# Antibody Fv design against Shimazuella GTP cyclohydrolase

Target, GTP cyclohydrolase from Shimazuella: MFLAHLHYQRPFDVVQLHVEAHRSYLETLYASGKLIVSGPKMDKSGGIILFATTDRQEVEAIISKDPYYTLDLATYEVIEFNPVKYDAKFADLYL

Starting Fv, numbered sequentially along each chain: VH: EVKLVESGGGLVQPGGSLKLSCAASGITISDYSMSWVRQTPEKRLEWVAYINDEEGGTYYPDTVKGRFTISRDNAKNSLYLQMSSLRSEDTAMYYCARPSTSKDPTDDANVWGAGTTVTVSS VL: DIQMTQSPSSLSASLGGKVTITCKASQDIKDVLAWYQHKPGKGPRLLIQYADTLAPDIPSRFTGSGSGRDYSFSISNLEPEDIAIYYCLQLYSPFTFGGGTQLEIK

The two are predicted to dock like this:
Amino acid sequence: MFLAHLHYQRPFDVVQLHVEAHRSYLETLYASGKLIVSGPKMDKSGGIILFATTDRQEVEAIISKDPYYTLDLATYEVIEFNPVKYDAKFADLYL
Amino acid sequence: EVKLVESGGGLVQPGGSLKLSCAASGITISDYSMSWVRQTPEKRLEWVAYINDEEGGTYYPDTVKGRFTISRDNAKNSLYLQMSSLRSEDTAMYYCARPSTSKDPTDDANVWGAGTTVTVSS
Amino acid sequence: DIQMTQSPSSLSASLGGKVTITCKASQDIKDVLAWYQHKPGKGPRLLIQYADTLAPDIPSRFTGSGSGRDYSFSISNLEPEDIAIYYCLQLYSPFTFGGGTQLEIK
């Protein structure tokens, strides 16, 4: 399972000018079943994206088309982890 | 069809206040970033206020900061510009707008109203 | 602030001809630049977004190009309805407009 940790590289007020474009892109990924959950960090320093796909190459392709990536507004740390435990209400994500 | 209709312009004395309204139809303005833009008598376009689609995110240029306040009422699908301490240089046609930074060629929600005139004169 | 320098401030051209307008940004704006047409009594109309992408329902005789700091906008096969003021707008950082170009057709 893949998680991206975004770190903003520009002031928040510049990043926020592009949030609509970023969210519009993410909606296409939710519609195609590629994302599980995403959102900004509470301290406004970046964001988190949890991927549904298990293909690292696909994760990197998705990131490369994100407006926050193409406009140099954020860097992305991709973390792969093994979800050995999860709440029962999330069981459908792995069945 | 998306429409933005501005109202509330008029003649006001220097130091006065005025509240502009923008009624939207065919678009849910809470889903989008919205702006006020003005055209001066010299035909310059100047951005004067921005509100993003996240709660509480507003931004102003230094020329109006502290004097102008952008807000919206989602129940009325309306955008507002509260102007105070008005100066003669604030005389302009004021537009309600949704300028878009999206690369999506199917995004047709880039819209502007026809404007409302504000004249600040003694 | 990112300053946009638009040239020329006015121009006159023949019906059916071609004109070119330029905008120079004070820094790299990552192609986040739009071109607008503005006529009296109407709101500005988007023609080109992201430097070179035609807006919906805009004729292909309008074109945009450029990158980094240097951008160009052209209208070919000029028609009487093209009489307007044209503006560039950068949207990478807090919004700024070029000074505008008044187009007249002889």

All structures and outcomes here were computed, and no binding was measured.

## The VH contacts at target Glu20 and Arg23, and the VL Tyr92 site

In step 1, the VH D53W + VL L91N variant lost predicted affinity against the starting design, which remained the current lead. VH Asp53 had formed a salt bridge with target Arg23, which a bulky, neutral tryptophan cannot make, while VL Leu91 had only grazed target His18. The variant could not be placed reliably on the target, so its new contacts were unknown.

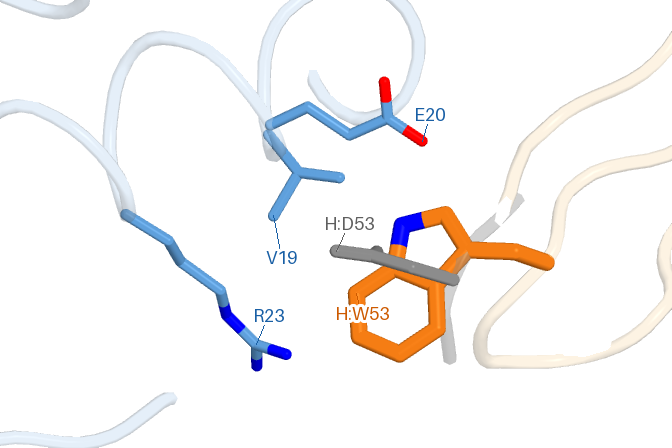
VH D53W beside target Val19, Glu20 and Arg23, with the old side chain in gray, the new one in orange and target residues in blue. Each close-up shows one of several predicted models, with close polar atoms joined by dashes; the text goes by what most predictions agree on, which may be fewer bonds.

With VH R98Q + VL Y92M made in step 2, binding was predicted to be far poorer. VH Arg98 had formed a salt bridge with target Glu20. VL Tyr92 had packed against target Arg10, Leu71 and Leu73, hydrogen bonding to Arg10 and the Leu71 backbone and, through its own backbone, to target His18. No dependable pose emerged, but the missing charge and the missing phenol ring were both plausible causes.

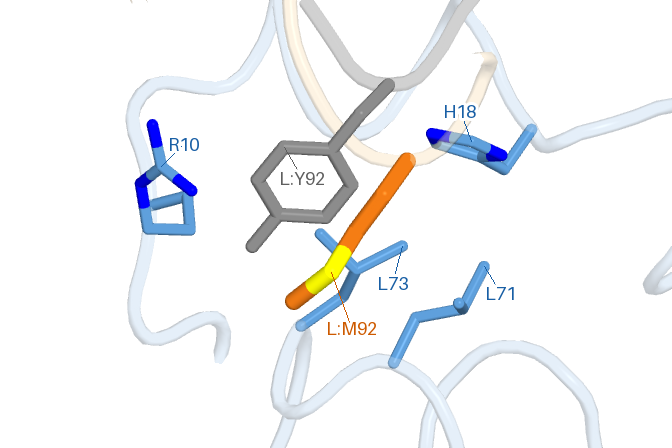
VL Y92M with target Arg10, His18, Leu71 and Leu73.

Predicted affinity for the VH Y50E + VH S102A variant went down in step 3. VH Tyr50 had rested on target Leu17 and hydrogen bonded to the backbone of target Gln16, whereas VH Ser102 had scarcely reached target Ala21. The new arrangement was uncertain, though a charged glutamate would be a poor partner for leucine.

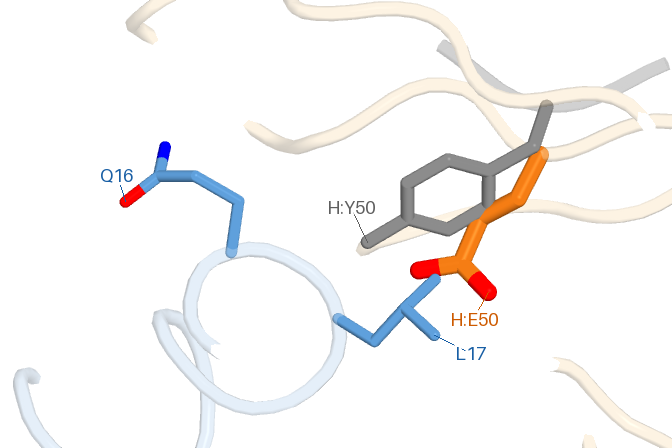
VH Y50E with target Gln16 and Leu17.

For the VL Y92I + VL P94T variant in step 4, computed affinity fell relative to the current lead, and the pose was unresolved. Isoleucine lacks the reach and hydroxyl that VL Tyr92 had used around target Leu71. Threonine replaced a proline that had lain against target Leu17 and may also have stiffened CDR-L3.

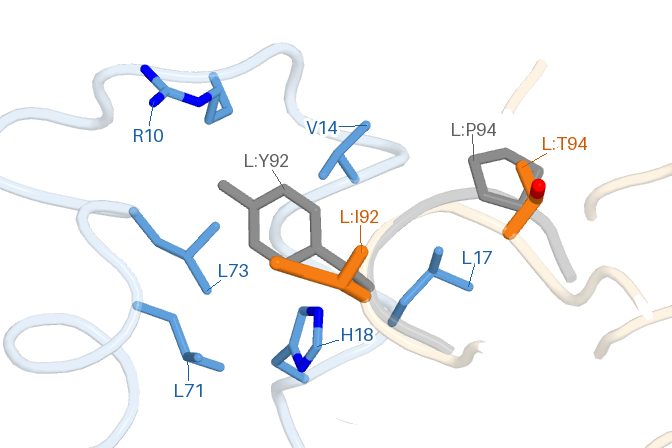
VL Y92I + VL P94T with target Arg10, Val14, Leu17, His18, Leu71 and Leu73.

Step 5 evaluated VH T101N + VL Y92N, and this binder was predicted to bind far more weakly than the current lead. VH Thr101 had only brushed target Leu17, His18 and Ala21, so the tyrosine had more to lose. A short, polar asparagine would probably cover target Leu71 and Leu73 poorly, although there was no trustworthy pose to confirm this.

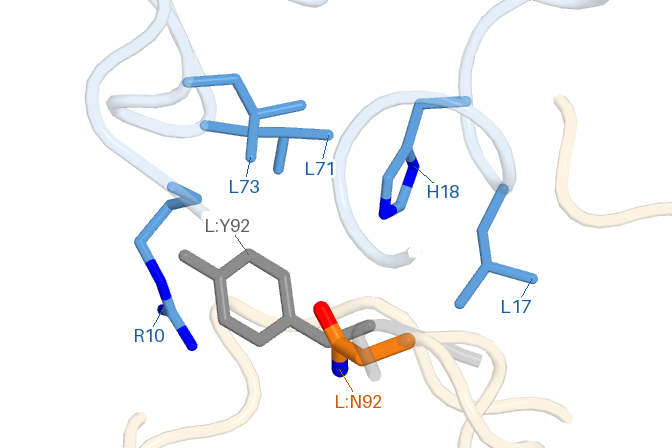
VL Y92N overlaid on the earlier design's pose, with target Arg10, Leu17, His18, Leu71 and Leu73.

In step 6, VH R98T + VL Y50L weakened modelled binding. Threonine could not reproduce the salt bridge from VH Arg98 to target Glu20, and VL Tyr50 had made only glancing contact with target Leu71. With the variant's placement unclear, the loss could not be assigned to either edit.

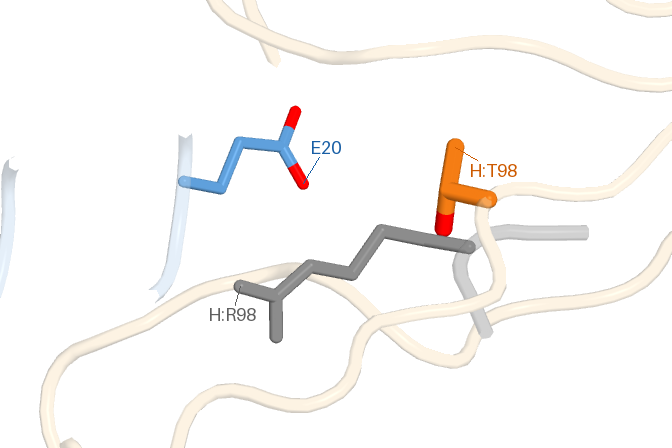
VH R98T with target Glu20.

The VH S102G + VL Y92D variant of step 7 lost predicted affinity and had no well-defined pose. Aspartate put a charge where the VL Tyr92 ring had met target Leu71 and Leu73, a likely mismatch even with target Arg10 nearby. Glycine removed a side chain at the edge of target Ala21 and may have loosened CDR-H3.

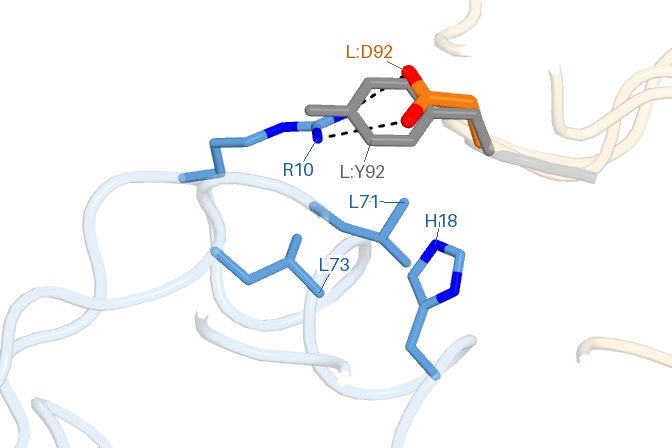
VL Y92D with target Arg10, His18, Leu71 and Leu73.

With VH D53N + VH R98W made in step 8, binding was expected to be comparable, and the current lead was kept. The salt bridges from these positions to target Arg23 and Glu20 disappeared. VH Asn53 only skimmed target Val19 and Glu20, and VH Trp98 hardly met Glu20. The contacts did not explain the level result, which suggested that these charge pairs were dispensable or that one edit offset the other.

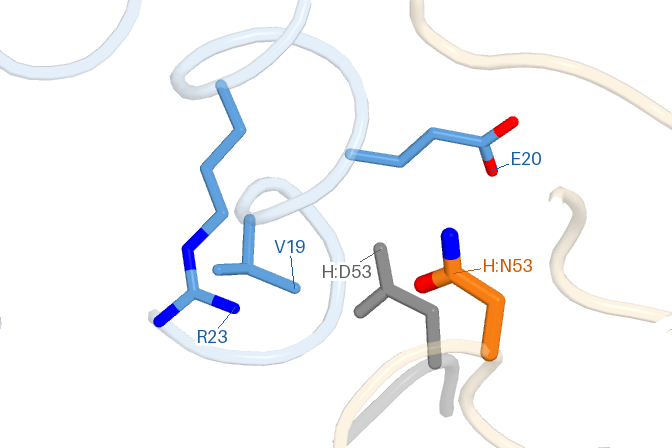
VH D53N with target Val19, Glu20 and Arg23.

Predicted affinity for the VH R98G + VL Y92H variant went down sharply in step 9, leaving no reliable pose. Glycine removed the side chain that had paired with target Glu20. Histidine kept a ring at VL 92, but a smaller, more polar one that might not span the target Leu71 and Leu73 patch as tyrosine had.

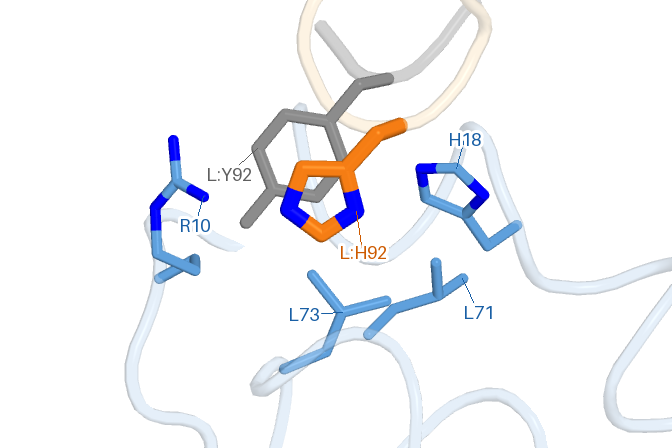
VL Y92H with target Arg10, His18, Leu71 and Leu73.

For the VH S33A + VL Y92N variant in step 10, computed affinity fell far below that of the current lead. VH Ser33 had hydrogen bonded to target Glu20 through its backbone, which alanine could in principle still do. The new contacts were uncertain, but the similar drop in step 5 pointed toward the shared loss of VL Tyr92 without isolating it.

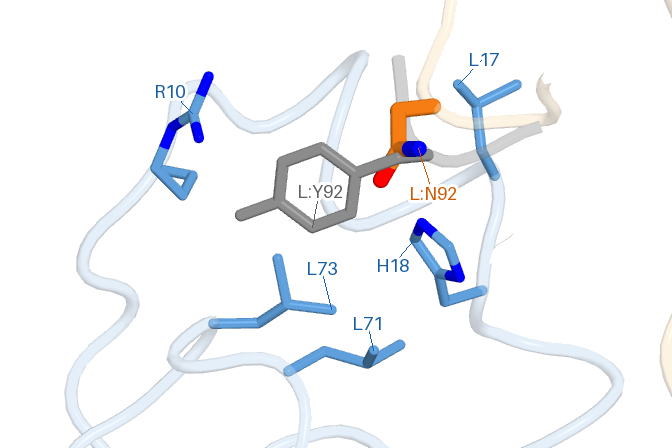
VL Y92N superimposed on the earlier design's pose, with target Arg10, Leu17, His18, Leu71 and Leu73.

## The VH rim and the surface around target Leu17

Step 11 evaluated VH G57D + VH S102D, which was predicted to bind far more strongly and became the current lead. VH Gly57 had made no consistent contact, whereas Asp57 packed against target Phe12 and formed a salt bridge with target Lys44. VH Asp102 turned the serine's faint contact with target Ala21 into packing and hydrogen bonded to target Ser24.

Elsewhere, VH Trp47 settled against target Leu17 and VH Tyr50 against target Gln16, while VH Glu54 lost its salt bridge to target Arg23. The aspartates seemed to widen the interface by reaching polar partners from underused positions, though their separate shares were unknown.

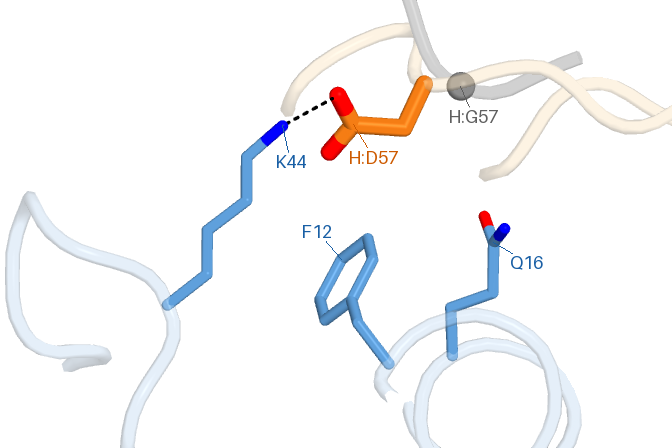
VH G57D with target Phe12, Gln16 and Lys44.

In step 12, VL S93F + VL F95L greatly weakened predicted binding. VL Ser93 had lightly touched target Val14 and Leu17, and VL Phe95 had packed against Leu17. The variant could not be confidently positioned, but crowding at VL 93 or thinner cover of the leucine from VL 95 could have been responsible.

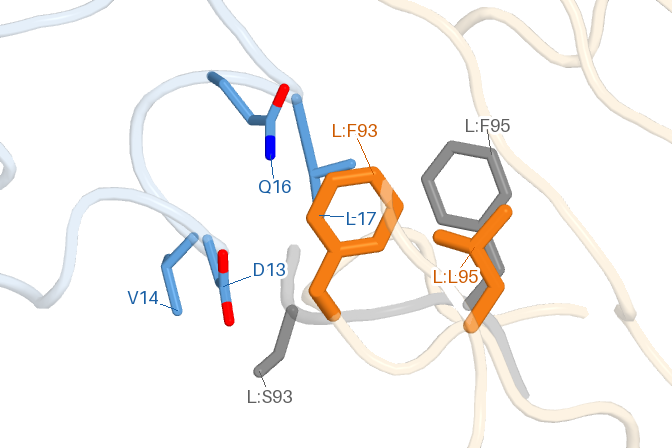
VL S93F + VL F95L overlaid on the earlier design's pose, with target Asp13, Val14, Gln16 and Leu17.

The VH K103P + VL L91Q variant of step 13 gained predicted affinity and became the current lead. VH Pro103 packed against target Ala21, where the lysine had made no lasting contact, and may have steadied CDR-H3. VL Gln91 remained marginal, near target Leu17 and His18.

VH Asn52 gained a hydrogen bond to target Gln16, and VH Glu54 took over from VH Glu55 in pairing with target Arg23. The gain came even though VH Thr101 stopped packing against target His18 and VH Asp53 now sat close to the like charge of target Glu20.

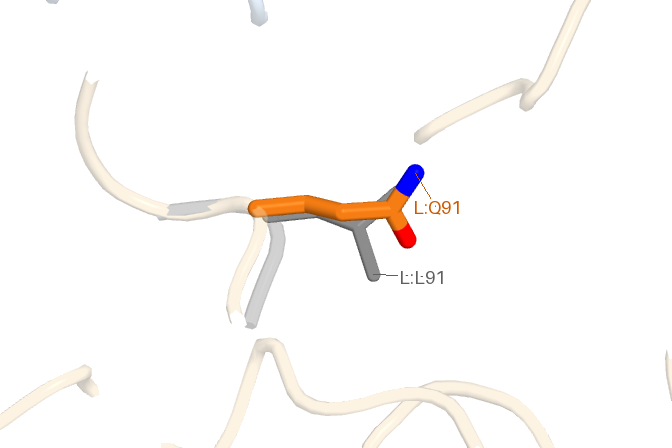
VL L91Q, with no target residue near enough to be drawn.

With VH Y50M + VH Y59H made in step 14, binding was predicted to be poorer. VH Met50 still lay against target Gln16 but lacked the tyrosine's hydrogen bond to that backbone and its packing against target Leu17. VH Trp47 also lost Leu17. VH His59 kept the packing against target Asp13 and added a hydrogen bond, and VH Asp53 no longer crowded target Glu20, but these changes apparently did not compensate.

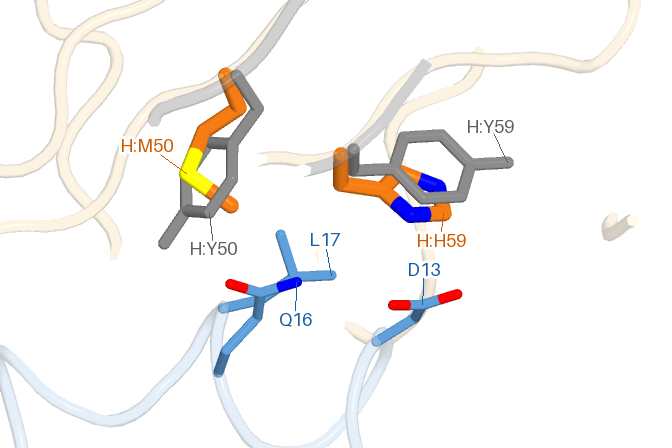
VH Y50M + VH Y59H with target Asp13, Gln16 and Leu17.

## The loops along target His18 to Ser24

Predicted affinity for the VH Y32K + VH D53S variant went up in step 15, making it the current lead. VH Lys32, like the tyrosine before it, barely reached target Glu20. VH Ser53 gave up the aspartate's salt bridge to target Arg23 but packed against Glu20 without a repelling charge. VH Glu55 paired with Arg23 again, and VH Thr101 regained its packing against target His18. Relief of repulsion was a reasonable explanation, although neither edit was tested alone.

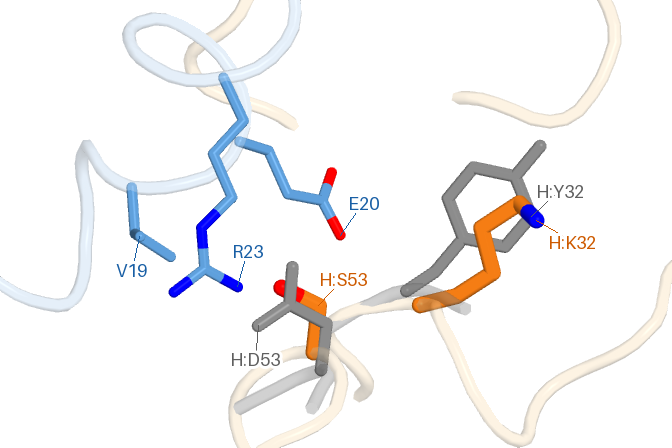
VH Y32K + VH D53S with target Val19, Glu20 and Arg23.

For the VH R98Y + VH T101F variant in step 16, computed affinity fell steeply relative to the current lead. VH Tyr98 replaced the salt bridge to target Glu20 with a hydrogen bond and packing. VH Thr101 had hydrogen bonded to the backbone of target Leu17 and packed against target His18, while Phe101 merely grazed target Ala21. Packing was also lost from VH Ser53, VH Asp102 and VL Pro94, suggesting that the rings disturbed the wider fit.

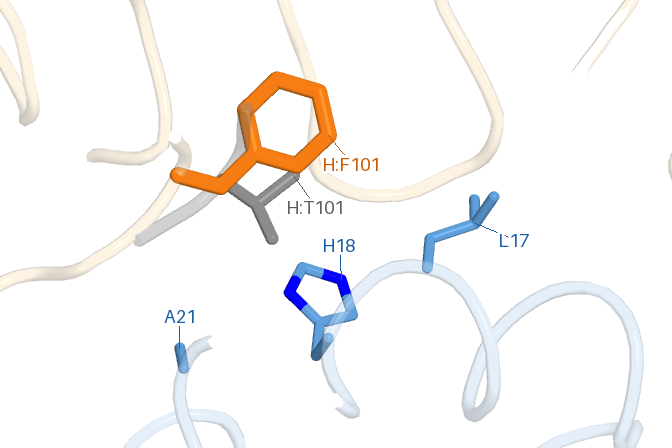
VH T101F with target Leu17, His18 and Ala21.

Step 17 evaluated VH R98Q + VL Y92K, and this binder was predicted to bind far more weakly than the current lead. VH Gln98 lost hold of target Glu20. VL Lys92 kept the backbone hydrogen bond to target His18 and the packing against target Leu71, but neither the bond to the Leu71 backbone nor the packing against target Leu73. VH Ser53 and VH Thr101 lost contacts too, and new packing by VH Asp57, VH Tyr59 and VL Lys30 evidently fell short of making up the difference.

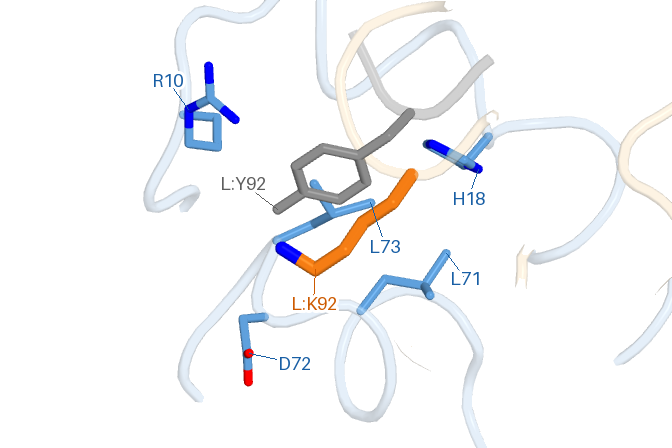
VL Y92K with target Arg10, His18, Leu71, Asp72 and Leu73.

In step 18, VH S100T + VH D104E had essentially no effect on predicted binding, and the edits were not kept. VH Thr100 hydrogen bonded to target Glu20, which the serine had only brushed, and VH Glu104 just reached target Ser24 from a position previously without stable contact. Another bond to the already well-partnered Glu20 may have had little to add.

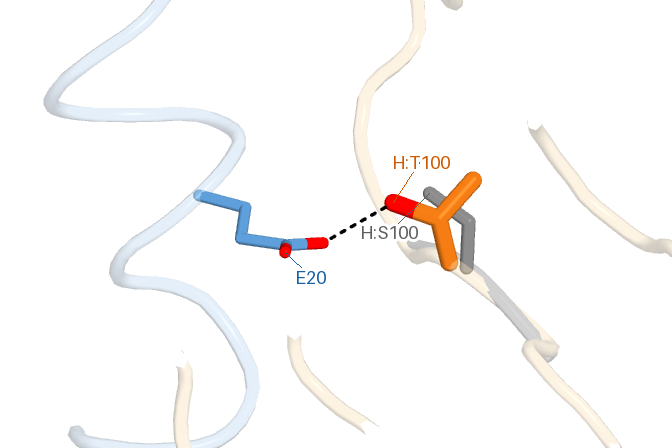
VH S100T with target Glu20.

## The whole interface

The best design was the lead from step 15, carrying VH Y32K + VH D53S + VH G57D + VH S102D + VH K103P + VL L91Q. It was predicted to bind far better than the starting Fv, with a confidently modelled interface.

Final design: VH: EVKLVESGGGLVQPGGSLKLSCAASGITISDKSMSWVRQTPEKRLEWVAYINSEEGDTYYPDTVKGRFTISRDNAKNSLYLQMSSLRSEDTAMYYCARPSTDPDPTDDANVWGAGTTVTVSS VL: DIQMTQSPSSLSASLGGKVTITCKASQDIKDVLAWYQHKPGKGPRLLIQYADTLAPDIPSRFTGSGSGRDYSFSISNLEPEDIAIYYCLQQYSPFTFGGGTQLEIK

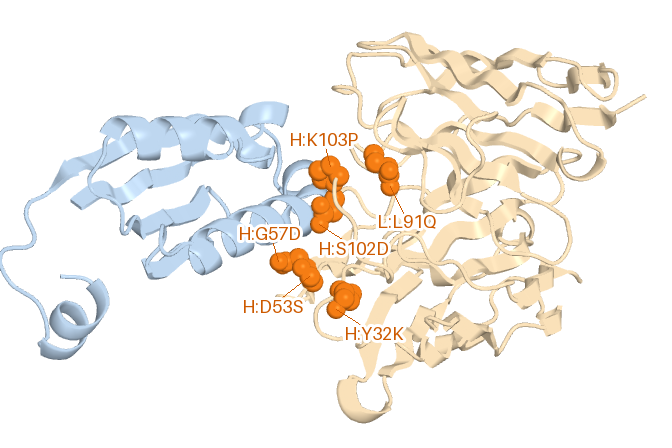
The final complex, with the target in pale blue, the binder in pale orange and side chains that differ from the start as orange spheres.

The predictions favored aromatic and nonpolar cover for the target's leucines. VH Trp47, VH Tyr50, VL Pro94 and VL Phe95 surrounded target Leu17, and VL Tyr92 covered target Leu71 and Leu73. Tyrosine appeared to suit VH 50 and VL 92 because it could both pack and hydrogen bond to the target backbone. Every variant that replaced either did worse, though always alongside another edit.

Around this core, the predictions favored complementary polar side chains. The large gain came with aspartates at VH 57 and VH 102, facing target Lys44 and Ser24. VH Glu55 paired with target Arg23, and VL Lys30 with target Asp72. Target Glu20 was met by VH Ser33, a small neutral VH Ser53 and VH Arg98, although tryptophan at VH 98 was tolerated together with VH D53N. Proline at VH 103 with glutamine at VL 91 also helped as a pair.

The predictions argued against replacing the core tyrosines, uncovering target Leu17 or leaving an acidic side chain close to target Glu20. Variants with bulky rings at VH 101 or VL 93 also fared badly, so the small threonine and serine were the safer choices there.